The target was 2-amino-4-hydroxy-6-hydroxymethyldihydropteridine pyrophosphokinase from Hyphomicrobiales.

Target sequence: MIHRSLACGAVKAVLGLGANLGDPADTFRKAAKAIANVDGVTVTAAAPLYVSRPWGKTDQPDFTNSALLIETQLSPRRLLAALLDVEKELGRIRAEHWGPRVIDIDILVYGEELLAEPELSIPHPHLTERSFALKPLVDLWPTAKIGERPASEILTRLDLSDLTPAGPGNWHREPVRRN

Starting minibinder sequence: QSLEERRRERFEEMKEKVQEALERGMINEDEFEEMLEELEELFENPKNPRELFNAERDFMRFMWEIVVENQQ

Predicted starting complex, target first:
Amino acid sequence: MIHRSLACGAVKAVLGLGANLGDPADTFRKAAKAIANVDGVTVTAAAPLYVSRPWGKTDQPDFTNSALLIETQLSPRRLLAALLDVEKELGRIRAEHWGPRVIDIDILVYGEELLAEPELSIPHPHLTERSFALKPLVDLWPTAKIGERPASEILTRLDLSDLTPAGPGNWHREPVRRN
Amino acid sequence: QSLEERRRERFEEMKEKVQEALERGMINEDEFEEMLEELEELFENPKNPRELFNAERDFMRFMWEIVVENQQ
């Protein structure tokens, strides 16, 4: 049998995380555990935590942001469906269609895929303009291609003054807090 | 570029996606009108770039759910 490299089928992807309710760091740990339990998904690293301030006047708390580096055998659509289930598992605060969630989970990049369907865009369509998403992505995968350019190069063009470090990376290896 | 200008650009981009979904038969005319109403509500007044980012994501998710239901 000629042993030509059998692709493992795993694709490198980065998931963006955001939360502004309760204890975001604990919420992120619960999310990472739930994501790691998805068949065909492995969480390999987590970015540092960052707090971002809302622009202008607002009654909303600051957001805590991070990202997960994963390896996945799921297609982009199946991955999205699984992540939506994780968001639901962690709960919604309101019954409203557009009400706040406990956590936001986004697919920022998925290998070198470019997907521009009406219902699904990868990379996220405005990733390059949002420090709270791009900074954690660069922490995990500085050479990730977004269009023709590495993410690290794009990051040099963003104003990071709204973004404050709030904790170290690889927090996904810490135990979930019990009540 | 101001938050208002970004909001308008994102709104028009999402509106184009809804138009494409209609033209491809992924949604019907009633769903098209519903999506435009939801798009206007969701994008009406984001207070910061994070809220705008979330509005874009939430609308894409809403669209995905309807399109997937119609394919079954």
């Amino acid at each position: 049998m000629i042993h030509r490299s059998l692709a493992c089928g795993a694709v490198k992807a980065v998931l963006g995380l955001g939360a502004n309710l309760g204890d975001p760091a604990d919420t992120f740990r619960k999310a990472a555990k739930a994501i790691a339990n998805v068949d065909g998904v492995t969480v390999t690293a987590a970015a540092p935590l960052y707090v971002s301030r809302p622009w202008g006047k607002t009654d909303q708390p600051d957001f805590t942001n991070s990202a997960l580096l994963i390896e996945t055998q799921l297609s982009p659509r199946r991955l999205l469906a699984a992540l939506l289930d994780v968001e639901k598992e962690l709960g919604r605060i309101r019954a409203e269609h557009w009400g706040p969630r406990v956590i936001d989970i986004d697919i920022l990049v998925y290998g070198e895929e470019l997907l521009a369907e009406p219902e699904l865009s990868i990379p996220h369509p405005h990733l390059t303009e949002r420090s709270f998403a791009l900074k954690p992505l660069v922490d995990l995968w500085p050479t990730a291609k977004i269009g023709e350019r590495p993410a690290s190069e794009i990051l040099t063009r963003l104003d990071l003054s709204d973004l404050t470090p709030a904790g170290p990376g690889n927090w996904h290896r810490e135990p979930v807090r019990r009540n | 570029q101001s938050l208002e200008e970004r909001r308008r650009e994102r709104f028009e981009e999402m509106k184009e996606k809804v138009q494409e979904a209609l033209e491809r038969g992924m949604i019907n005319e009633d769903e098209f009108e519903e999506m435009l109403e939801e798009l206007e509500e969701l994008f009406e007044n984001p207070k910061n770039p994070r809220e705008l980012f979330n509005a874009e994501r939430d609308f894409m998710r809403f669209m995905w759910e309807i399109v997937v239901e119609n394919q079954q």

All structures and binding effects described here were computed, and none was measured.

The first variant had aspartate in place of the binder's Lys17 and histidine in place of Arg57. Lys17 had hydrogen-bonded to the target's Ser121 and Glu117 backbone and rested against Pro118, while Arg57 had formed salt bridges with Asp104 and Asp106. Carrying both substitutions, the binder formed a predicted interaction that roughly matched that of the starting sequence, which remained the working design. Asp17 kept only the Pro118 contact, while His57 hydrogen-bonded to the target's Glu87, Arg92, Asp104 and Asp106. Gains and losses may have cancelled.

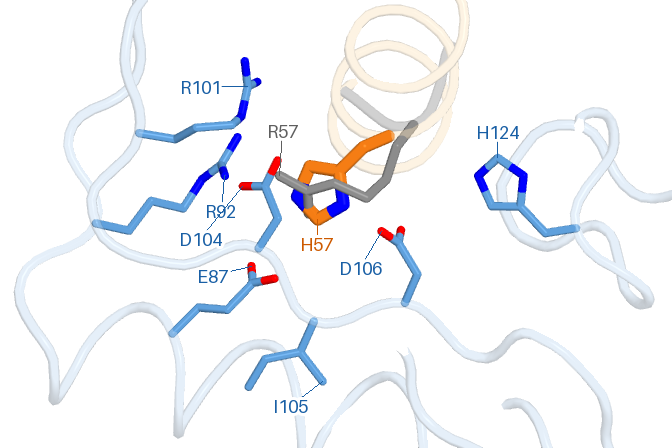
Histidine (orange) in place of Arg57 (gray), with target residues in blue, including Glu87, Arg92, Asp104 and Asp106. Throughout, dashed lines are the polar contacts of just the one model drawn; the text follows the consensus of the predictions, so the two can differ.

Next came histidine in place of Val67, which had only grazed the target's Glu119. With histidine there, the binder was likely poorer than the working design, as computed. No reliable pose emerged, and so slight an original contact did little to explain the loss.

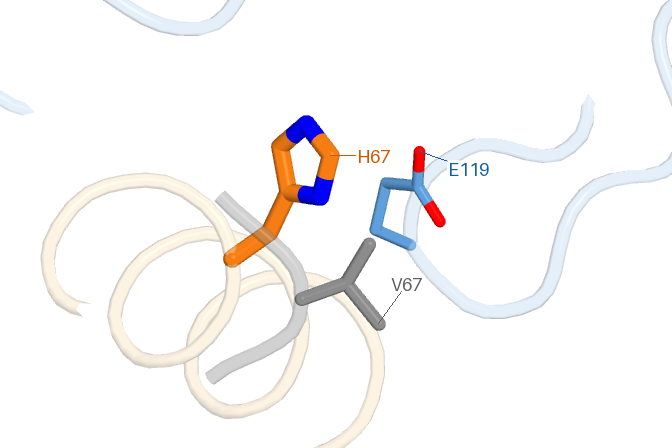
Histidine in place of Val67, beside the target's Glu119.

Lysine in place of Arg10 was paired with tyrosine in place of Lys17. Arg10 had hydrogen-bonded to the target's His126 and formed a salt bridge with Glu129, and Lys17 had reached Glu117, Pro118 and Ser121. So altered, the binder was predicted to bind far less readily. Its placement was uncertain. Lysine keeps arginine's charge but offers a smaller hydrogen-bonding group, which may have mattered, though the tyrosine could equally have been responsible.

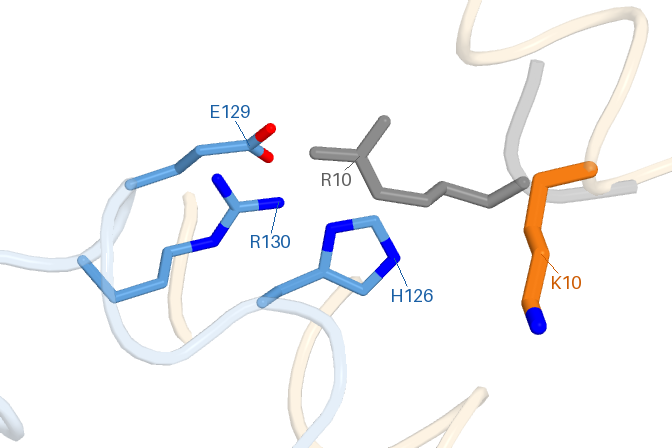
Lysine in place of Arg10, near the target's His126, Glu129 and Arg130.

Another variant put arginine in place of Glu51, which had lain against the target's Gln60 and hydrogen-bonded to it. For this binder, the substitution hindered predicted binding. The complex could not be modelled with confidence. A long, positive side chain may have fitted poorly beside this target loop.

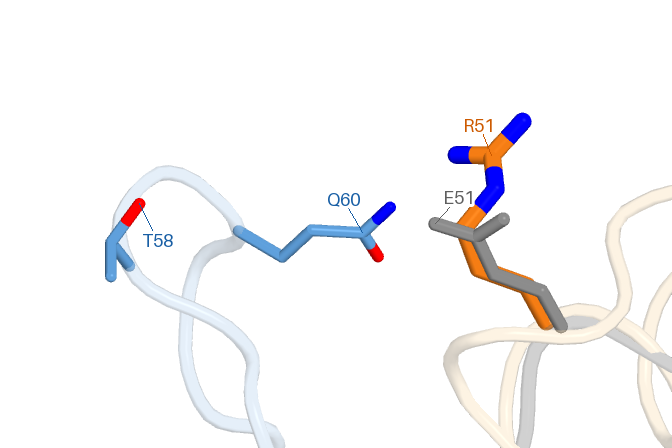
Arginine in place of Glu51, near the target's Thr58 and Gln60.

Glutamine in place of Glu51, the partner of the target's Gln60, was combined with asparagine in place of Trp64, which had covered the target's Leu80, Ala81, Leu84 and Glu119. The computed result was weaker binding, with no dependable pose. Small, polar asparagine would be a poor cover for that largely nonpolar helix face, although its effect was not separated from the glutamine's.

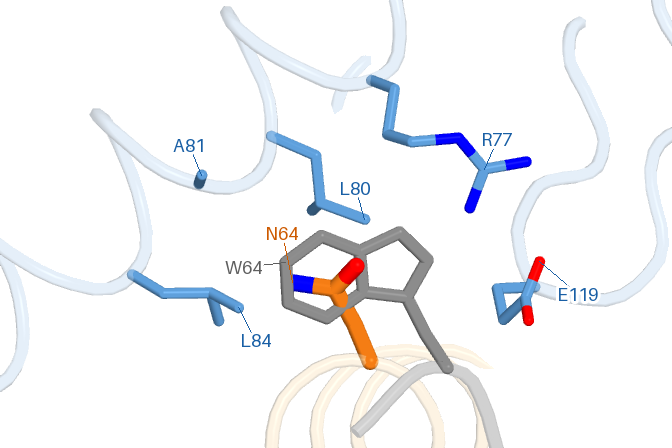
Asparagine in place of Trp64, facing the target's Leu80, Ala81, Leu84 and Glu119.

Tryptophan in place of Lys17 came with methionine in place of Phe59. The lysine had engaged the target's Glu117, Pro118 and Ser121, whereas the phenylalanine had just brushed Trp98. This pair tended to worsen predicted binding and left the pose unresolved. A bulky ring at 17 might have crowded the target loop, or losing Phe59 might have loosened the binder's own packing.

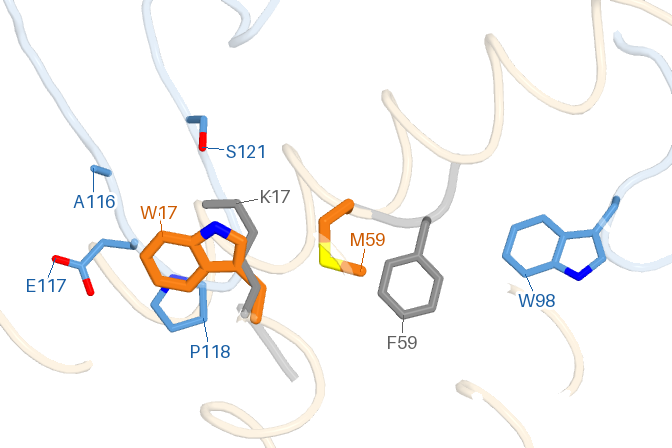
Tryptophan in place of Lys17 and methionine in place of Phe59, overlaid on the earlier pose near the target's Trp98, Glu117, Pro118 and Ser121.

The following variant had leucine in place of Arg50 and histidine in place of Glu51. Arg50 had lain against the target's Phe63 and Phe132 and hydrogen-bonded to Asn65, while Glu51 had bonded to Gln60. Carrying these, the binder formed a far weaker predicted interaction than the working design did. No trustworthy pose was found. Leucine's side chain cannot hydrogen-bond and may have suited this partly polar site badly, but the histidine's share was unknown.

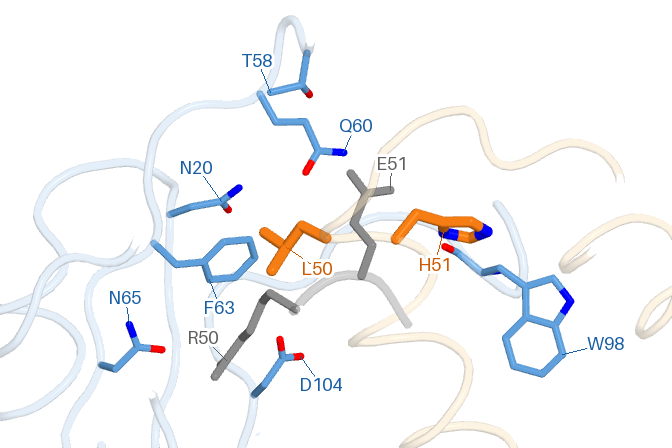
Leucine in place of Arg50 and histidine in place of Glu51, overlaid on the earlier pose near the target's Gln60, Phe63 and Asn65.

Alanine in place of Lys17 was tried with phenylalanine in place of Met60. Lys17 had contacted the target's Glu117, Pro118 and Ser121, and Met60 had nestled against Glu119 and Leu120. The computation made this likely a much poorer binder, without a settled pose. Since the aspartate variant had tolerated losing Lys17's hydrogen bonds, a rigid ring replacing flexible methionine was a plausible, unproven cause.

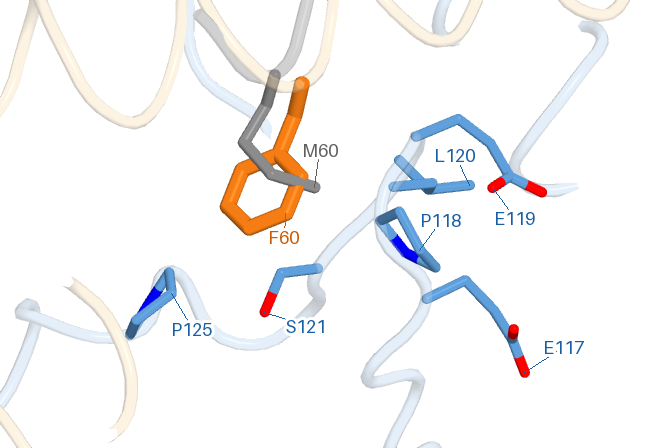
Phenylalanine in place of Met60, beside the target's Glu119 and Leu120.

Glutamine in place of Arg50 was then tested alone, at the position touching the target's Phe63, Phe132 and Asn65. The binder was now predicted to bind more readily, and this variant became the working design. Gln50 kept both aromatic contacts but lacked the Asn65 hydrogen bond, and the binder's Arg6 no longer sat close to the target's Arg130. A shorter, neutral, still polar side chain probably sat more comfortably against the phenylalanines.

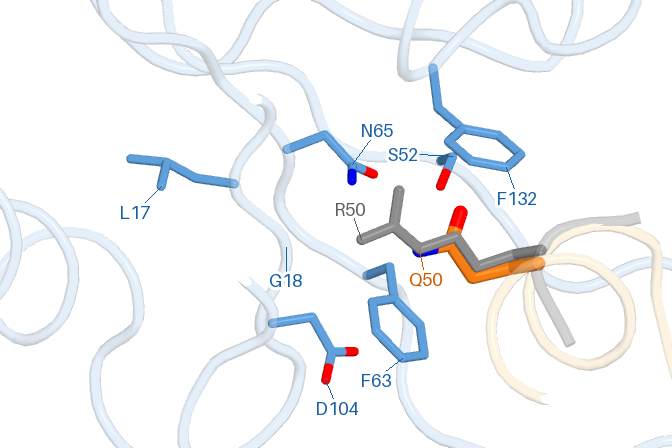
Glutamine in place of Arg50, among the target's Ser52, Phe63, Asn65 and Phe132.

Alanine in place of Leu52 accompanied aspartate in place of Asn54. Both original residues had made only glancing contact, Leu52 with the target's Arg130 and Asn54 with Phe63 and Asp104. For this binder, the pair greatly hindered predicted binding, and no convincing pose remained. Asp54 could have been repelled by the target's Asp104, and trimming Leu52 could have weakened the binder's fold.

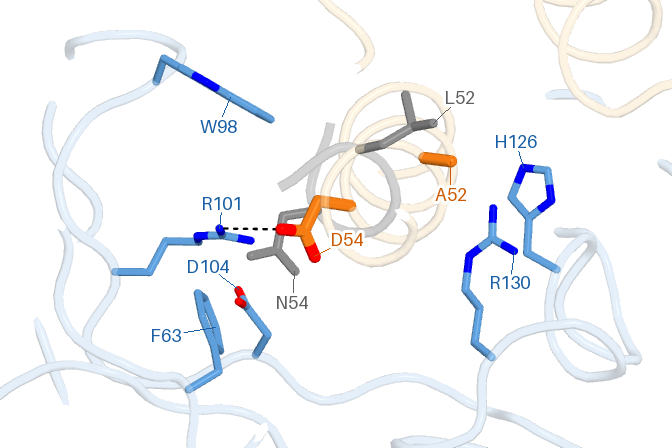
Aspartate in place of Asn54 and alanine in place of Leu52, near the target's Phe63, Asp104 and Arg130.

Threonine in place of Glu51 was joined by isoleucine in place of Val67. In the working design, Glu51 hydrogen-bonded to the target's Gln60 and Val67 leaned on Glu119. Computed binding was essentially unaltered, and neither substitution was kept. Thr51 scarcely reached Gln60, while Ile67 preserved the Glu119 contact. The Gln60 hydrogen bond therefore seemed dispensable, at least in this pairing.

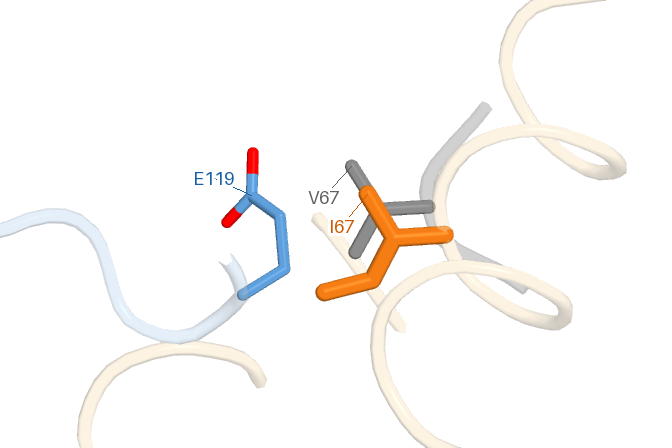
Isoleucine in place of Val67, beside the target's Glu119.

Arginine in place of Lys47 came with asparagine in place of Leu52, residues that had lightly touched the target's Gln60 and Arg130, respectively. Together they tended to worsen predicted binding sharply, leaving the binder's position in doubt. The contacts did not explain this. Both variants lacking Leu52 had fared badly, suggesting a structural role, but each carried a second substitution.

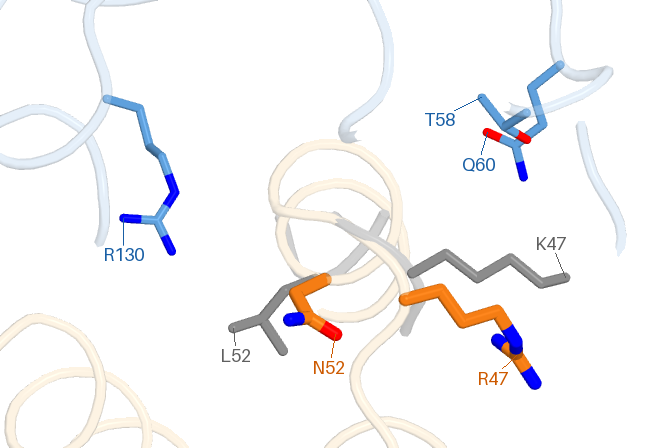
Arginine in place of Lys47 and asparagine in place of Leu52, near the target's Thr58, Gln60 and Arg130.

Serine in place of Glu20 was combined with phenylalanine in place of Glu65. Glu20 had rested on the target's Pro118, and Glu65 had no consistent target contact. Carrying both, the binder formed a much weaker predicted interaction than the working design did, with no credible pose. Serine may have shortened the Pro118 contact and, as a poor helix former, unsettled the first helix, though the phenylalanine could also have contributed.

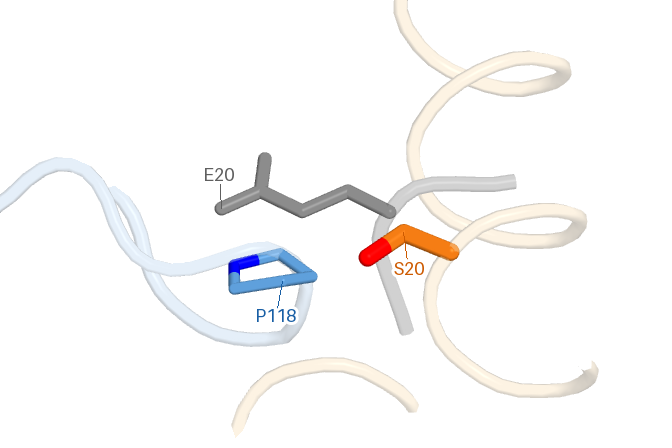
Serine in place of Glu20, overlaid on the earlier pose beside the target's Pro118.

Next were histidine in place of Phe53 and lysine in place of Glu56. Phe53 had packed against the target's His124, Arg130 and Phe132, and Glu56 had formed a salt bridge with Arg130. This was likely a far poorer binder by computation, and it could not be placed reliably. Lysine would have turned the attraction to Arg130 into repulsion, a plausible cause that this variant alone could not establish.

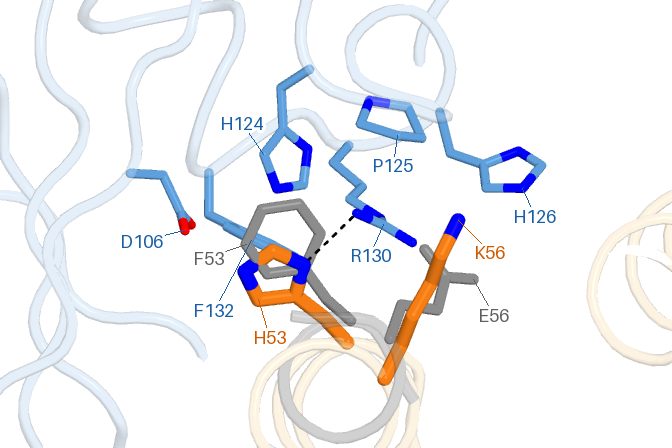
Histidine in place of Phe53 and lysine in place of Glu56, near the target's His124, Arg130 and Phe132.

Histidine in place of Phe53 was tried again, this time with phenylalanine in place of Trp64. Phe53 had touched the target's His124, Arg130 and Phe132, and in the working design Trp64 touched Arg77, Leu80 and Glu119. The binder was now expected to bind more readily, and both substitutions were carried forward. His53 hydrogen-bonded to Arg130 while still packing against it and Phe132. Phe64 kept the tryptophan's partners and added Ala81 and Leu84, and the binder's Glu65 gained a salt bridge with the target's Lys88. The smaller ring may have seated better on the helix, though either substitution could have supplied the gain. The result also pointed to Lys56 as the preceding variant's main problem.

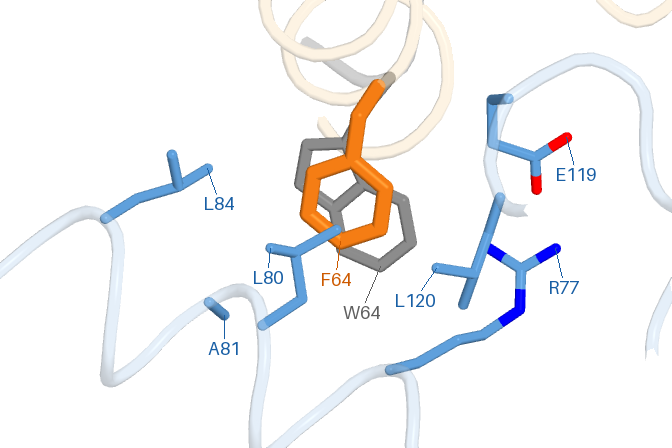
Phenylalanine in place of Trp64, facing the target's Arg77, Leu80, Ala81, Leu84 and Glu119.

Arginine in place of Lys17 was paired with arginine in place of Asn54. Lys17 had contacted the target's Pro118 and Ser121, while Asn54 had hardly reached Phe63 and Asp104. For this binder, the pair helped predicted binding and entered the working design. Arg17 retained those contacts and added hydrogen bonds to the Glu117 and Pro118 backbone. Arg54 lay against Phe63, hydrogen-bonded to the target's Asn20 and formed a salt bridge with Asp104. Nearby, the binder's Gln50 and His53 gained hydrogen bonds to the target's Ser52 and Asp106, respectively. Arginine's reach and multiple donors probably suited both sites, though their contributions were not separated.

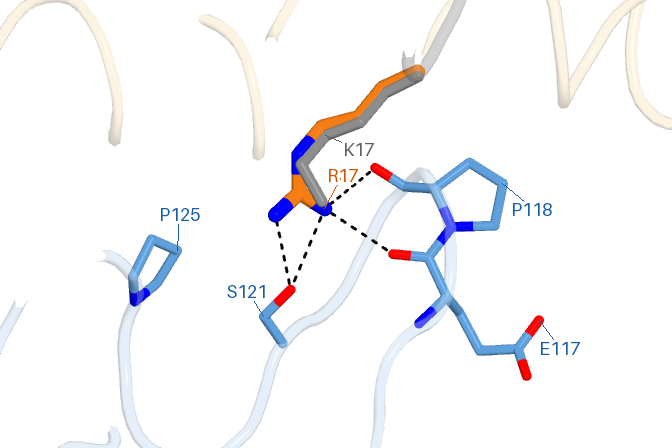
Arginine in place of Lys17, beside the target's Glu117, Pro118 and Ser121.

Threonine in place of Asn28 came with aspartate in place of Pro49, neither of which had held a persistent target contact in the working design. Computed binding was about the same, so the working design stood. The new residues made no lasting contacts either, which probably explained the indifference.

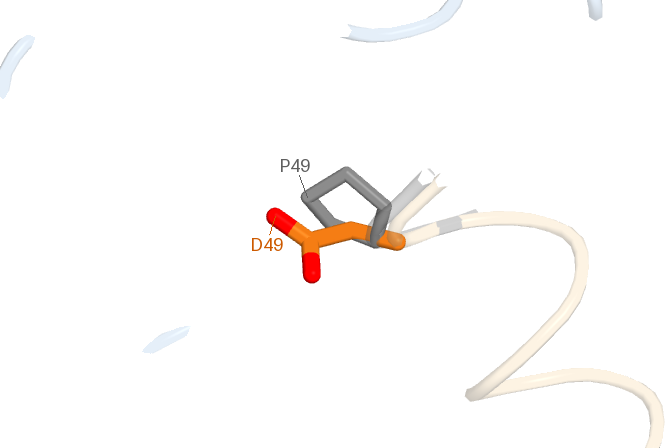
Aspartate in place of Pro49, with no target residue close enough to be drawn.

Leucine in place of Ala21 was tested with serine in place of Arg61. Ala21 had touched the target's Pro118, while Arg61 had packed against Leu80, hydrogen-bonded to the Ile105 backbone and formed a salt bridge with Asp106. This pair tended to improve predicted binding and was adopted. Leu21 stayed on Pro118, which the binder's Met26 and Met63 no longer touched. Ser61 lay against the target's Leu84, and the binder's Asn48 gained a hydrogen bond to Gln60. Leucine may have covered the proline more fully, or serine may have relieved crowding, but the contacts did not clearly explain a gain despite the lost salt bridge.

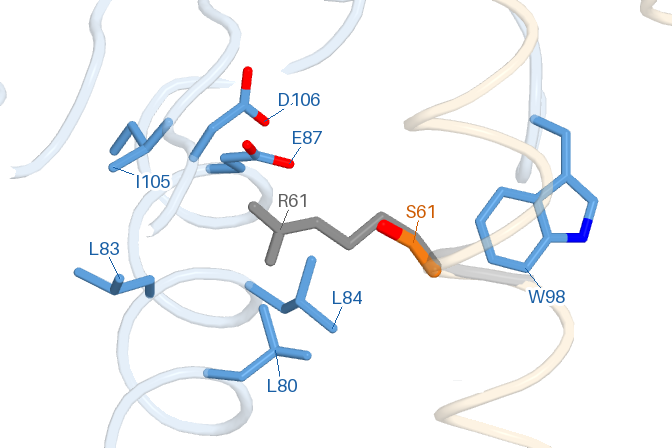
Serine in place of Arg61, near the target's Leu80, Leu84, Ile105 and Asp106.

That variant was the best overall, with a confidently modelled interface and far better predicted binding than the start. It carried Arg17, Leu21, Gln50, His53, Arg54, Ser61 and Phe64.

Final sequence: QSLEERRRERFEEMKERVQELLERGMINEDEFEEMLEELEELFENPKNPQELHRAERDFMSFMFEIVVENQQ

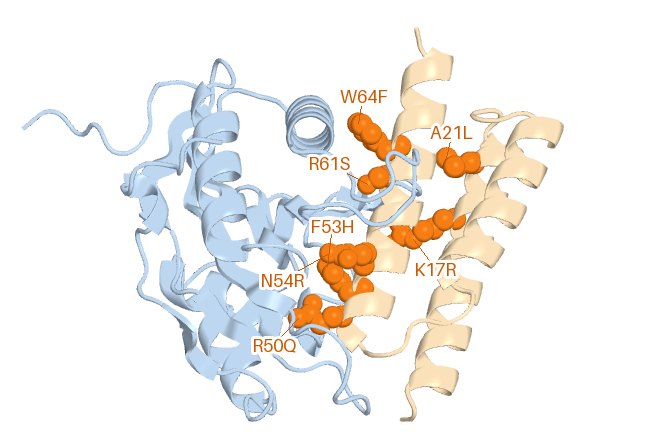
The whole final complex, with the target pale blue, the binder pale orange and the side chains that differ from the start as orange spheres.

The predictions favored a binder whose third helix carried most of the interface, with neutral glutamine at 50 against the target's Phe63 and Phe132, also bonding to Ser52 and Asn65 in the final model. They favored arginines at 54 and 57 facing the acidic patch around the target's Asp104 and Asp106, and histidine at 53 and glutamate at 56 engaging Arg130. Farther along, they favored methionine at 60 against the target's Glu119 and Leu120, a small residue at 61, and phenylalanine at 64 over Leu80, Ala81 and Leu84. On the binder's first helix, the preferred arrangement had Arg10 at the target's His126 and Glu129, Arg17 bonding to the Glu117 to Ser121 segment, and Leu21 on Pro118.

The predictions disfavored arginine at binder position 51 and histidine at 67, each tested alone. Less certainly, they argued against a negative charge at 54, a positive charge at 56, bulky rings at 17 or 60, a small polar residue at 64, and loss of Leu52. Of the retained substitutions, only glutamine at 50 was isolated, so the others were supported only as pairs.